Researcher: Which surface of the target does the binder cover?

Modeller: It covers a patch of short strands and adjoining loops on a DUF2442 domain-containing protein from Francisellaceae. The binder is a nanobody. All structures and binding outcomes here are computed predictions, with no assay behind them.

Researcher: These are the sequences, each numbered consecutively along its chain, with no antibody numbering scheme.

Target: MYWDIKKVNYKQHLKLEVEFVDGLKGDVCFAIDNLRGVFEPLKNTAEFKKFFIGNGHTIVWDCGVDVAPDRLHKDIKNKGVCIL

Starting nanobody: QVQLQESGGGLVQPGGSLRLSCAASGLTPRIRRWSWYRQAPGKERELVATTKAYGNNTQYADSVKGRFTISRDNAKNTVSLQMNSLKPEDTAVYYCNLDTQDEGTQEVYWGQGTQVTVSS

Computed backbone of the complex, before any changes:
């Protein structure tokens, strides 16, 4: 089951807005205390802004982090926001 | 708002060829990457071929290497897929995919799809 991402906007440090192809919209927020290991580079705003949409359905960063859309879609549908 | 229009699909015999094209119209943001995906009934969508809008970064699915060639025309905002030595396994709806980026916004556009059927 694919939840294709149509659009991702940078809103502020550690916060993105995601719109899915099915029209669902919501915010994705990263808790700074959870940015460990491979996620550590995302603490830097310049690195966090370098996201892109990979293969039509993931949010990807050059540092090797990606975020699969299934959890994002579920959380946004149920709560209006996904906190990672 | 970008609109993508695919063309060139159809029915072809095994061993035959088709050329798919996709054109972007409307106010188009900076294009980063063109891709072709396909989806057969009951199967997951798969990447077929992809190329950056600039440079020589082109990749193919293993199943189509040597038979398919992706090409782009930046002046016309088009991408093409030359499909040679077609097999029944290539039967699918083929989708054009466009990846754009503009000042903190990443956006993906999909075409409506064009049917390719390889059958005797």
């Amino acid at each position: 089951m694919y939840w294709d991402i149509k659009k991702v906007n940078y809103k502020q440090h550690l916060k993105l807005e995601v719109e899915f192809v099915d029209g669902l919209k919501g915010d994705v927020c990263f808790a700074i205390d959870n940015l460990r290991g491979v996620f550590e580079p995302l603490k830097n705003t310049a690195e966090f802004k370098k996201f892109f949409i990979g293969n039509g359905h993931t949010i990807v960063w050059d540092c090797g982090v990606d975020v699969a859309p299934d959890r994002l879609h579920k959380d946004i549908k149920n709560k209006g926001v996904c906190i990672l | 708002q970008v609109q993508l229009q695919e063309s060139g699909g159809g029915l072809v015999q095994p061993g035959g060829s088709l050329r798919l094209s996709c054109a972007a119209s409307g106010l188009t943001p900076r294009i980063r990457r063109w891709s072709w995906y396909r989806q057969a009934p009951g199967k997951e969508r798969e990447l077929v071929a992809t190329t950056k809008a600039y440079g020589n970064n082109t990749q193919y699915a293993d199943s189509v290497k040597g038979r398919f060639t992706i090409s782009r025309d930046n002046a016309k905002n088009t991408v093409s897929l030359q499909m040679n030595s077609l097999k029944p396994e290539d039967t699918a709806v083929y989708y054009c995919n466009l990846d754009t980026q503009d000042e903190g916004t990443q956006e993906v556009y999909w075409g409506q799809g064009t049917q390719v059927t390889v059958s005797s």

Each mutant is compared with its parent, the best design so far. What does Q106W in the binder's CDR3 loop do?

Modeller: The modelled interface improves, and this mutant becomes the parent. The starting nanobody has no reliable placement on the target. Now W106 forms a backbone-to-backbone hydrogen bond with target V8 and rests against target F52 and I53. Its broad indole ring probably supplies a hydrophobic anchor that glutamine cannot.

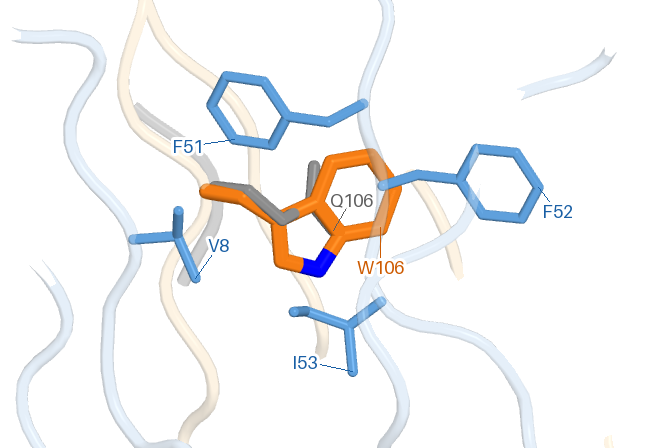
Q106W is shown with the old side chain in gray, the new one in orange, and target V8, F51, F52 and I53 in blue. Each close-up shows one of several predicted models, with close polar atoms joined by dashes; the text goes by what most predictions agree on, which may be fewer bonds.

Researcher: What about a smaller aromatic ring there, W106F?

Modeller: That is expected to hurt, so W106 stays. Where tryptophan sits against target F52 and I53, phenylalanine leaves the binder's position uncertain. Being aromatic is apparently not enough.

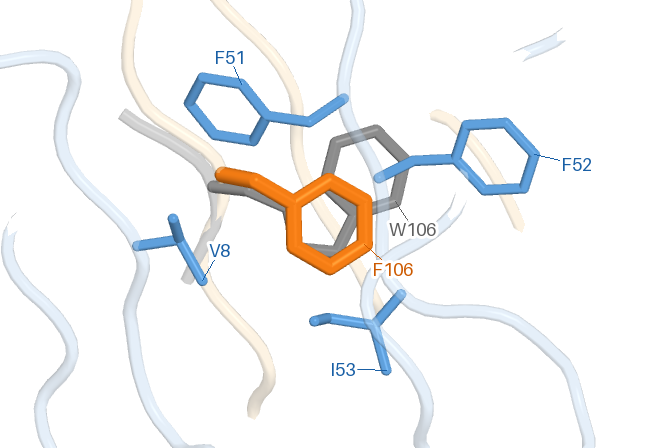
W106F is shown with target V8, F51, F52 and I53.

Researcher: And V108L, further along CDR3?

Modeller: It is predicted to be harmless but no gain, and the parent keeps valine. Both residues touch target K6 and hydrogen-bond to it backbone to backbone. Other contacts trade off: binder E107 gains a salt bridge to target K7, for example, while binder L47 loses contact with target N55.

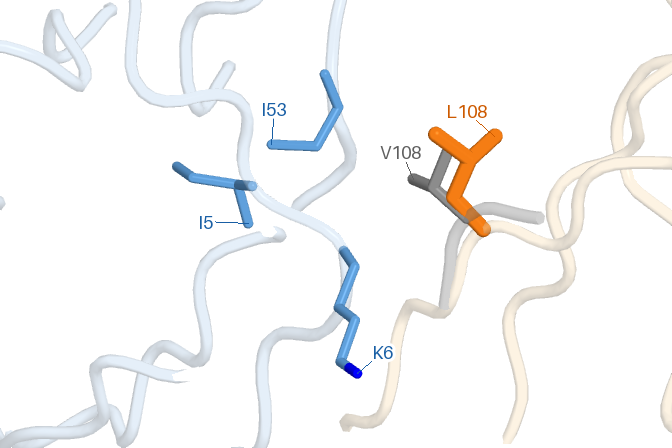
V108L appears beside target I5, K6 and I53.

Researcher: How does A53V+G104L fare, changing CDR2 and CDR3 together?

Modeller: The pair is predicted to be helpful, and both mutations carry forward. L104 retains glycine's backbone hydrogen bond to target Y10 and adds a side chain that lies against Y10 and target K49. Binder W106 also gains a hydrogen bond to the backbone of target F51. Binder position 53 makes no lasting contact before or after, so leucine is the likelier contributor, though neither mutation is tested alone.

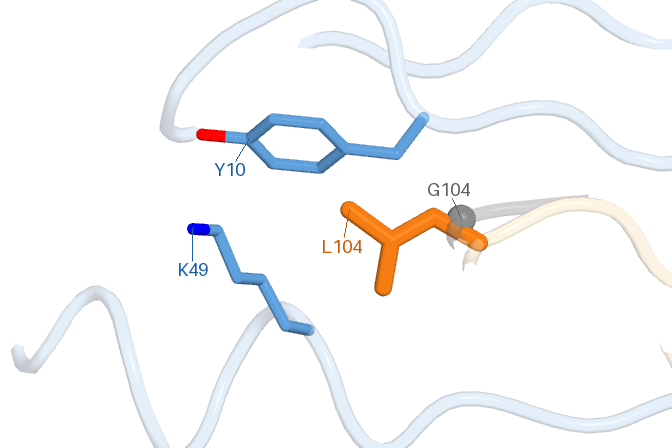
G104L is shown with target Y10 and K49.

Researcher: What happens with E107Q+V108G in CDR3?

Modeller: The modelled interface deteriorates sharply, and the binder has no dependable placement. In the parent, E107 forms salt bridges with target K6 and K7, while V108 hydrogen-bonds to K6 through its backbone and touches target I53. Glutamine removes the charge, and glycine removes a side chain and loosens the backbone. Either could be responsible.

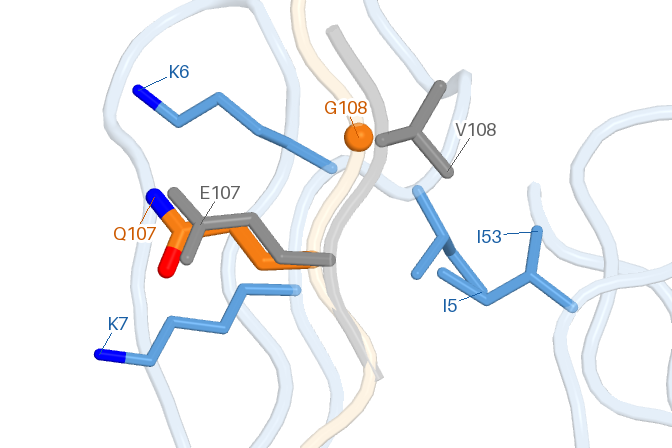
E107Q+V108G appears with target I5, K6, K7 and I53.

Researcher: And T105R+E107M, in the same loop?

Modeller: This is expected to hurt badly. The parent's T105 touches target K7 and hydrogen-bonds to target N9, whereas the mutant finds no settled position. Adding a positive charge while removing a negative one plausibly clashes with the target's K6 and K7, but the two effects cannot be separated.

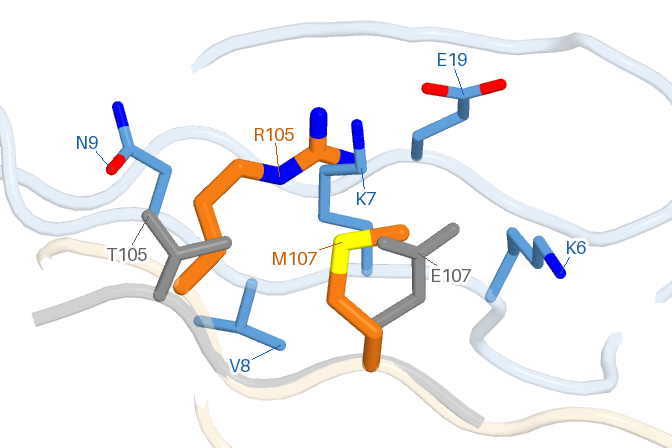
T105R+E107M is laid onto the parent's pose beside target K6, K7, V8, N9 and E19.

Researcher: What does T50S+W106Y do?

Modeller: It is predicted to be harmful. Y106 keeps the backbone bond to target V8 and still meets target F52 and I53, but loses tryptophan's contact and hydrogen bond with target F51. In CDR2, S50 gives up threonine's faint contact with target N55. The F51 losses look more important, although that is an inference from a double mutant.

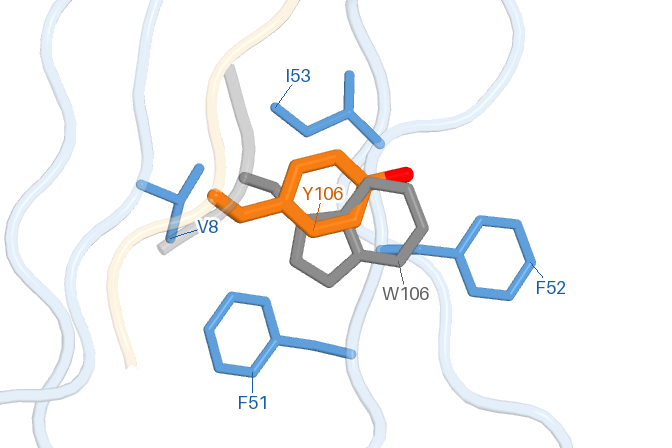
W106Y is shown with target V8, F51, F52 and I53.

Researcher: How about E107Q+V108D, which moves the negative charge along by one residue?

Modeller: The modelled interface deteriorates severely, leaving no trustworthy arrangement. Glutamine cannot form E107's salt bridges, and aspartate puts a charge where valine meets the target's hydrophobic I53. Neighbouring side chains in an extended strand point opposite ways, so an acid at 108 may be unable to replace one at 107.

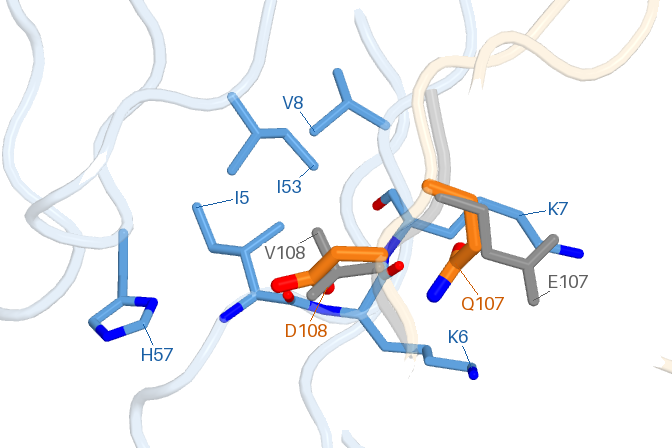
E107Q+V108D is laid onto the parent's pose near target K6, K7, I53 and H57.

Researcher: What comes of D99F+L104I, both in CDR3?

Modeller: Together they are predicted to be very harmful. D99 only grazes target I53, while F99 lies against target I53, G54 and H57. However, I104 loses the backbone bond to target Y10 and the contact with target K49, though it still touches Y10. Isoleucine's branch near the backbone may fit poorly, but neither mutation is isolated.

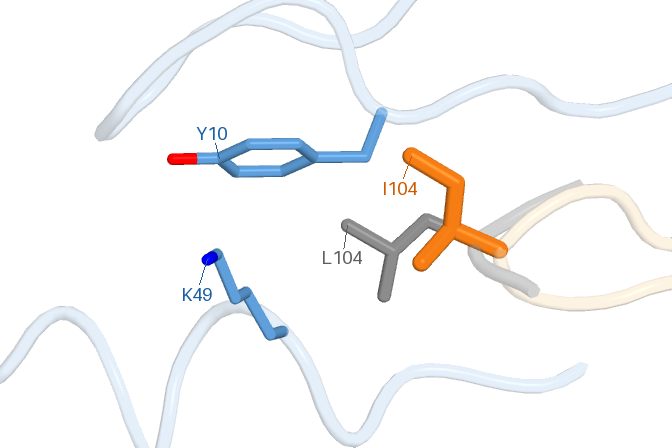
L104I appears beside target Y10 and K49.

Researcher: And R33P in CDR1?

Modeller: That is expected to hurt a great deal. The parent's R33 hydrogen-bonds to target N55, and with proline the binder cannot be placed reliably. Proline cannot donate that bond and restricts the backbone, so it may also distort the loop.

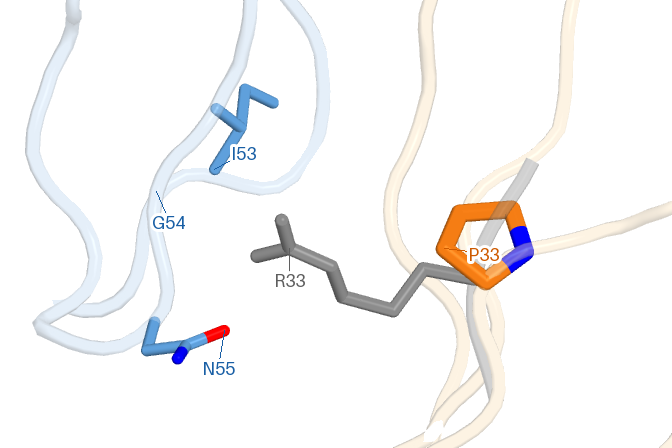
R33P is laid onto the parent's pose beside target I53, G54 and N55.

Researcher: What about D99W+W106A?

Modeller: The modelled interface deteriorates greatly, with no clear docking position left. Alanine removes the ring that covers target F51, F52 and I53, and tryptophan at the lightly engaged binder position 99 does not compensate. That fits an anchoring role for W106, though W99 may do damage of its own.

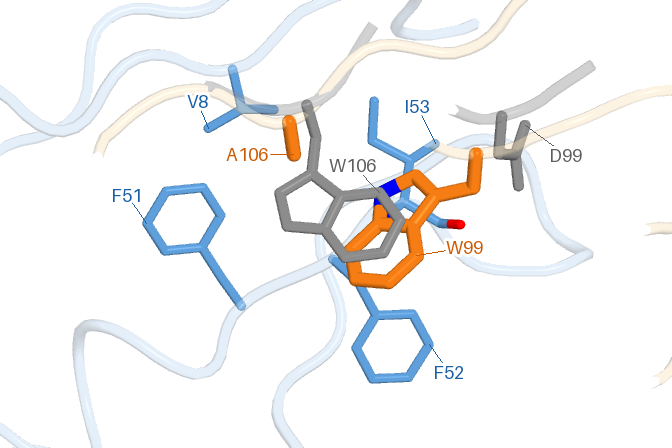
D99W+W106A is shown with target V8, F51, F52 and I53.

Researcher: How does V108P fare?

Modeller: It is predicted to be strongly harmful, and the binder's placement becomes uncertain. Valine and leucine both pair their backbone with that of target K6. Proline lacks the amide hydrogen and suits strands poorly, so it probably breaks this pairing.

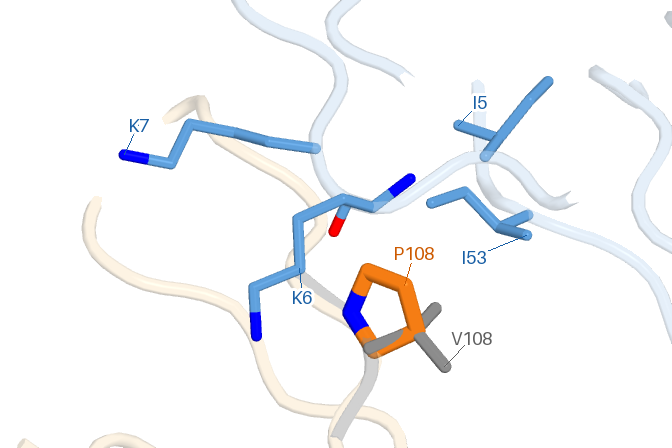
V108P is laid onto the parent's pose near target I5, K6, K7 and I53.

Researcher: What does W106E do?

Modeller: Glutamate is expected to hurt severely. No convincing complex emerges, presumably because a small charged group is a poor substitute for an indole against the nonpolar stretch of target F51, F52 and I53.

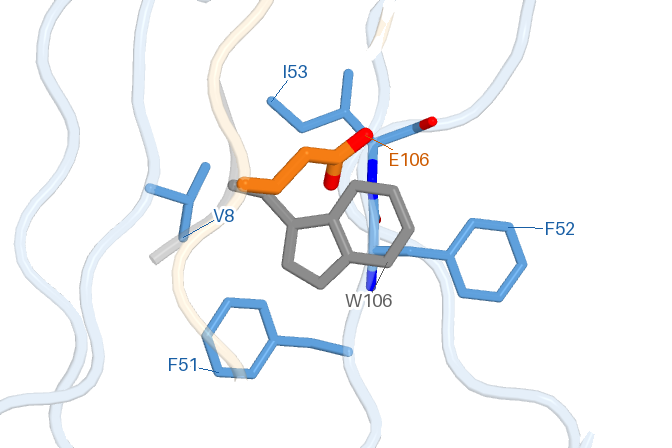
W106E is laid onto the parent's pose beside target V8, F51, F52 and I53.

Researcher: And L104M?

Modeller: The modelled interface deteriorates drastically. Leucine nestles against target Y10 and K49, but with methionine the binder has no well-defined position. Both are hydrophobic and similar in size, and the contacts do not explain so large a difference.

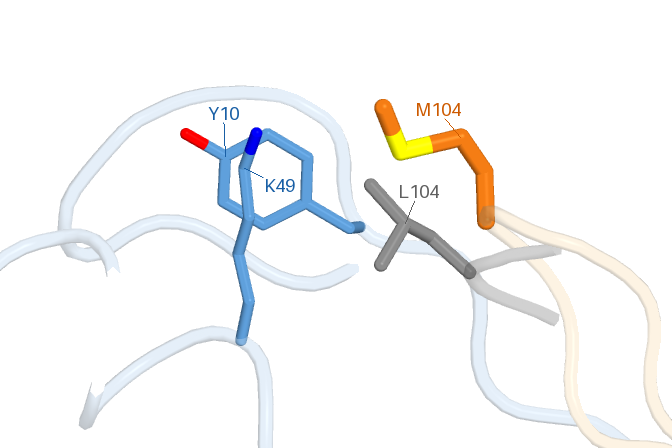
L104M is shown with target Y10 and K49.

Researcher: What happens with D99N?

Modeller: It is expected to help, and N99 joins the parent. Both residues only brush target I53, so the contacts offer no explanation. One possibility is that a neutral side chain is easier to shield from water there than a charged one.

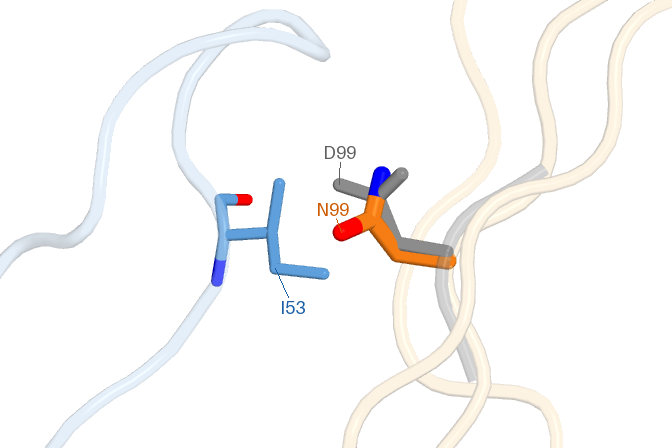
D99N appears beside target I53.

Researcher: How does W106F fare in this parent?

Modeller: Again it is predicted to be harmful. This time the binder stays in place, with F106 keeping the backbone bond to target V8 and touching target F51. It loses the hydrogen bond to F51 and the contacts with target F52 and I53, suggesting that tryptophan's size and its ring NH both matter.

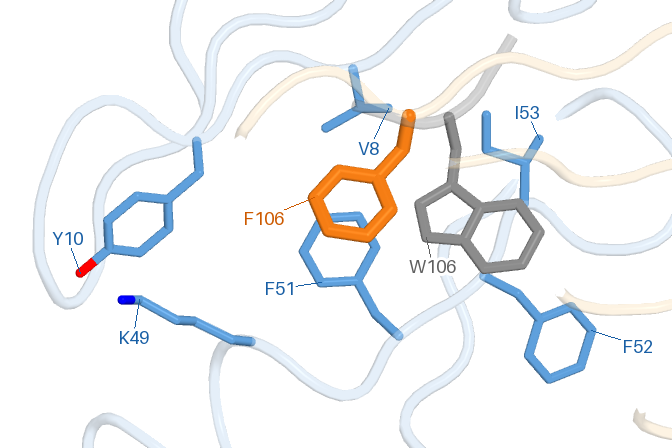
W106F is shown with target V8, Y10, K49, F51, F52 and I53.

Researcher: What about L104F?

Modeller: The modelled interface is about as good as before, so leucine stays. F104 keeps the backbone bond and side-chain contact with target Y10 but loses target K49, which binder W106 now touches. Since a larger ring is tolerated, bulk alone seems unlikely to explain the methionine result.

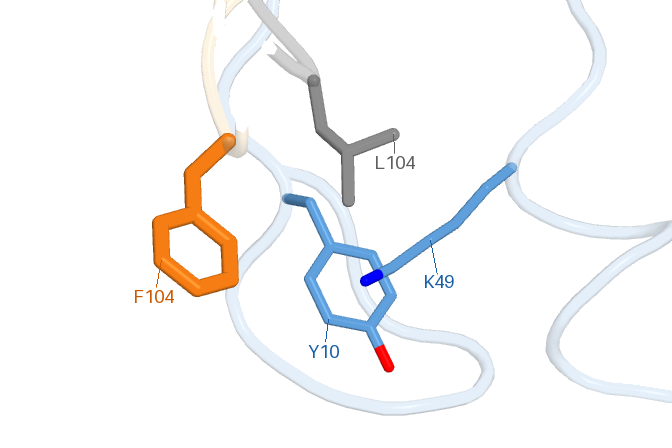
L104F appears beside target Y10 and K49.

Researcher: And N99Y+T105M?

Modeller: The modelled interface improves, and both mutations are kept. Where N99 only skims target I53, Y99 lies against it and against target H57, to which it also hydrogen-bonds. M105 touches target K7 and N9, as threonine does in the parent. Elsewhere, binder R33 gains hydrogen bonds to target N55 and the I53 backbone, and binder N97 gains one to H57. The new contacts point toward tyrosine, but methionine may contribute too.

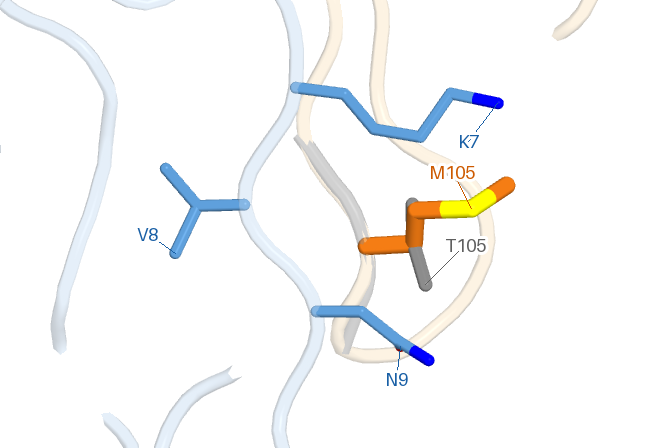
T105M is shown with target K7, V8 and N9.

Researcher: Which design comes out best overall?

Modeller: That last mutant, which carries A53V+D99Y+G104L+T105M+Q106W relative to the start. Its modelled interface is greatly improved and is predicted with confidence.

Final nanobody: QVQLQESGGGLVQPGGSLRLSCAASGLTPRIRRWSWYRQAPGKERELVATTKVYGNNTQYADSVKGRFTISRDNAKNTVSLQMNSLKPEDTAVYYCNLYTQDELMWEVYWGQGTQVTVSS

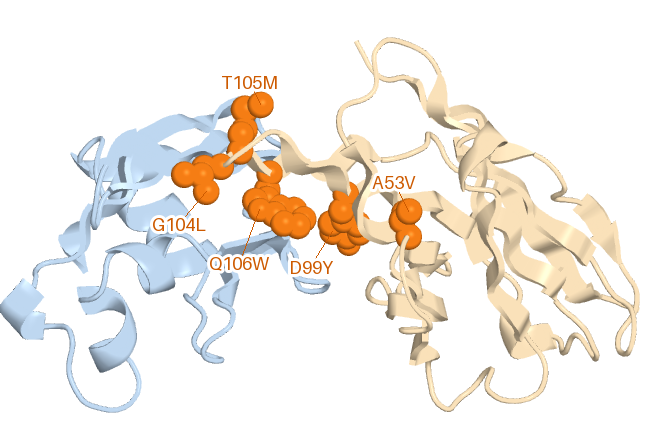
The whole final complex is shown with the target in pale blue, the binder in pale orange, and side chains that differ from the start as orange spheres.

Researcher: So what does this target want from a binder?

Modeller: The predictions favor a CDR3 that runs alongside the target's strand, with binder positions 104, 106 and 108 pairing backbone to backbone with target Y10, V8 and K6. Tryptophan at 106 is the clearest preference, covering target F51, F52 and I53. Leucine or phenylalanine suits 104, and valine or leucine suits 108. Glutamate at 107 complements target K6 and K7, although it is only ever replaced in double mutants.

Beside that strand, the predictions favor neutral asparagine over aspartate at binder position 99, and tyrosine there with methionine at 105 does better still. Target N55 is held by binder R33, S35, Y37, L47 and T50, target H57 meets binder Y37, N97, Y99, V108 and W110, and the binder's framework R45 forms a salt bridge with target D4.

The predictions argue against proline at binder position 33 or 108, smaller residues at 106, and methionine at 104. With less certainty, because the mutations come in pairs, they also disfavor isoleucine at 104, glycine or aspartate at 108, and removing the acid that faces the target's lysines.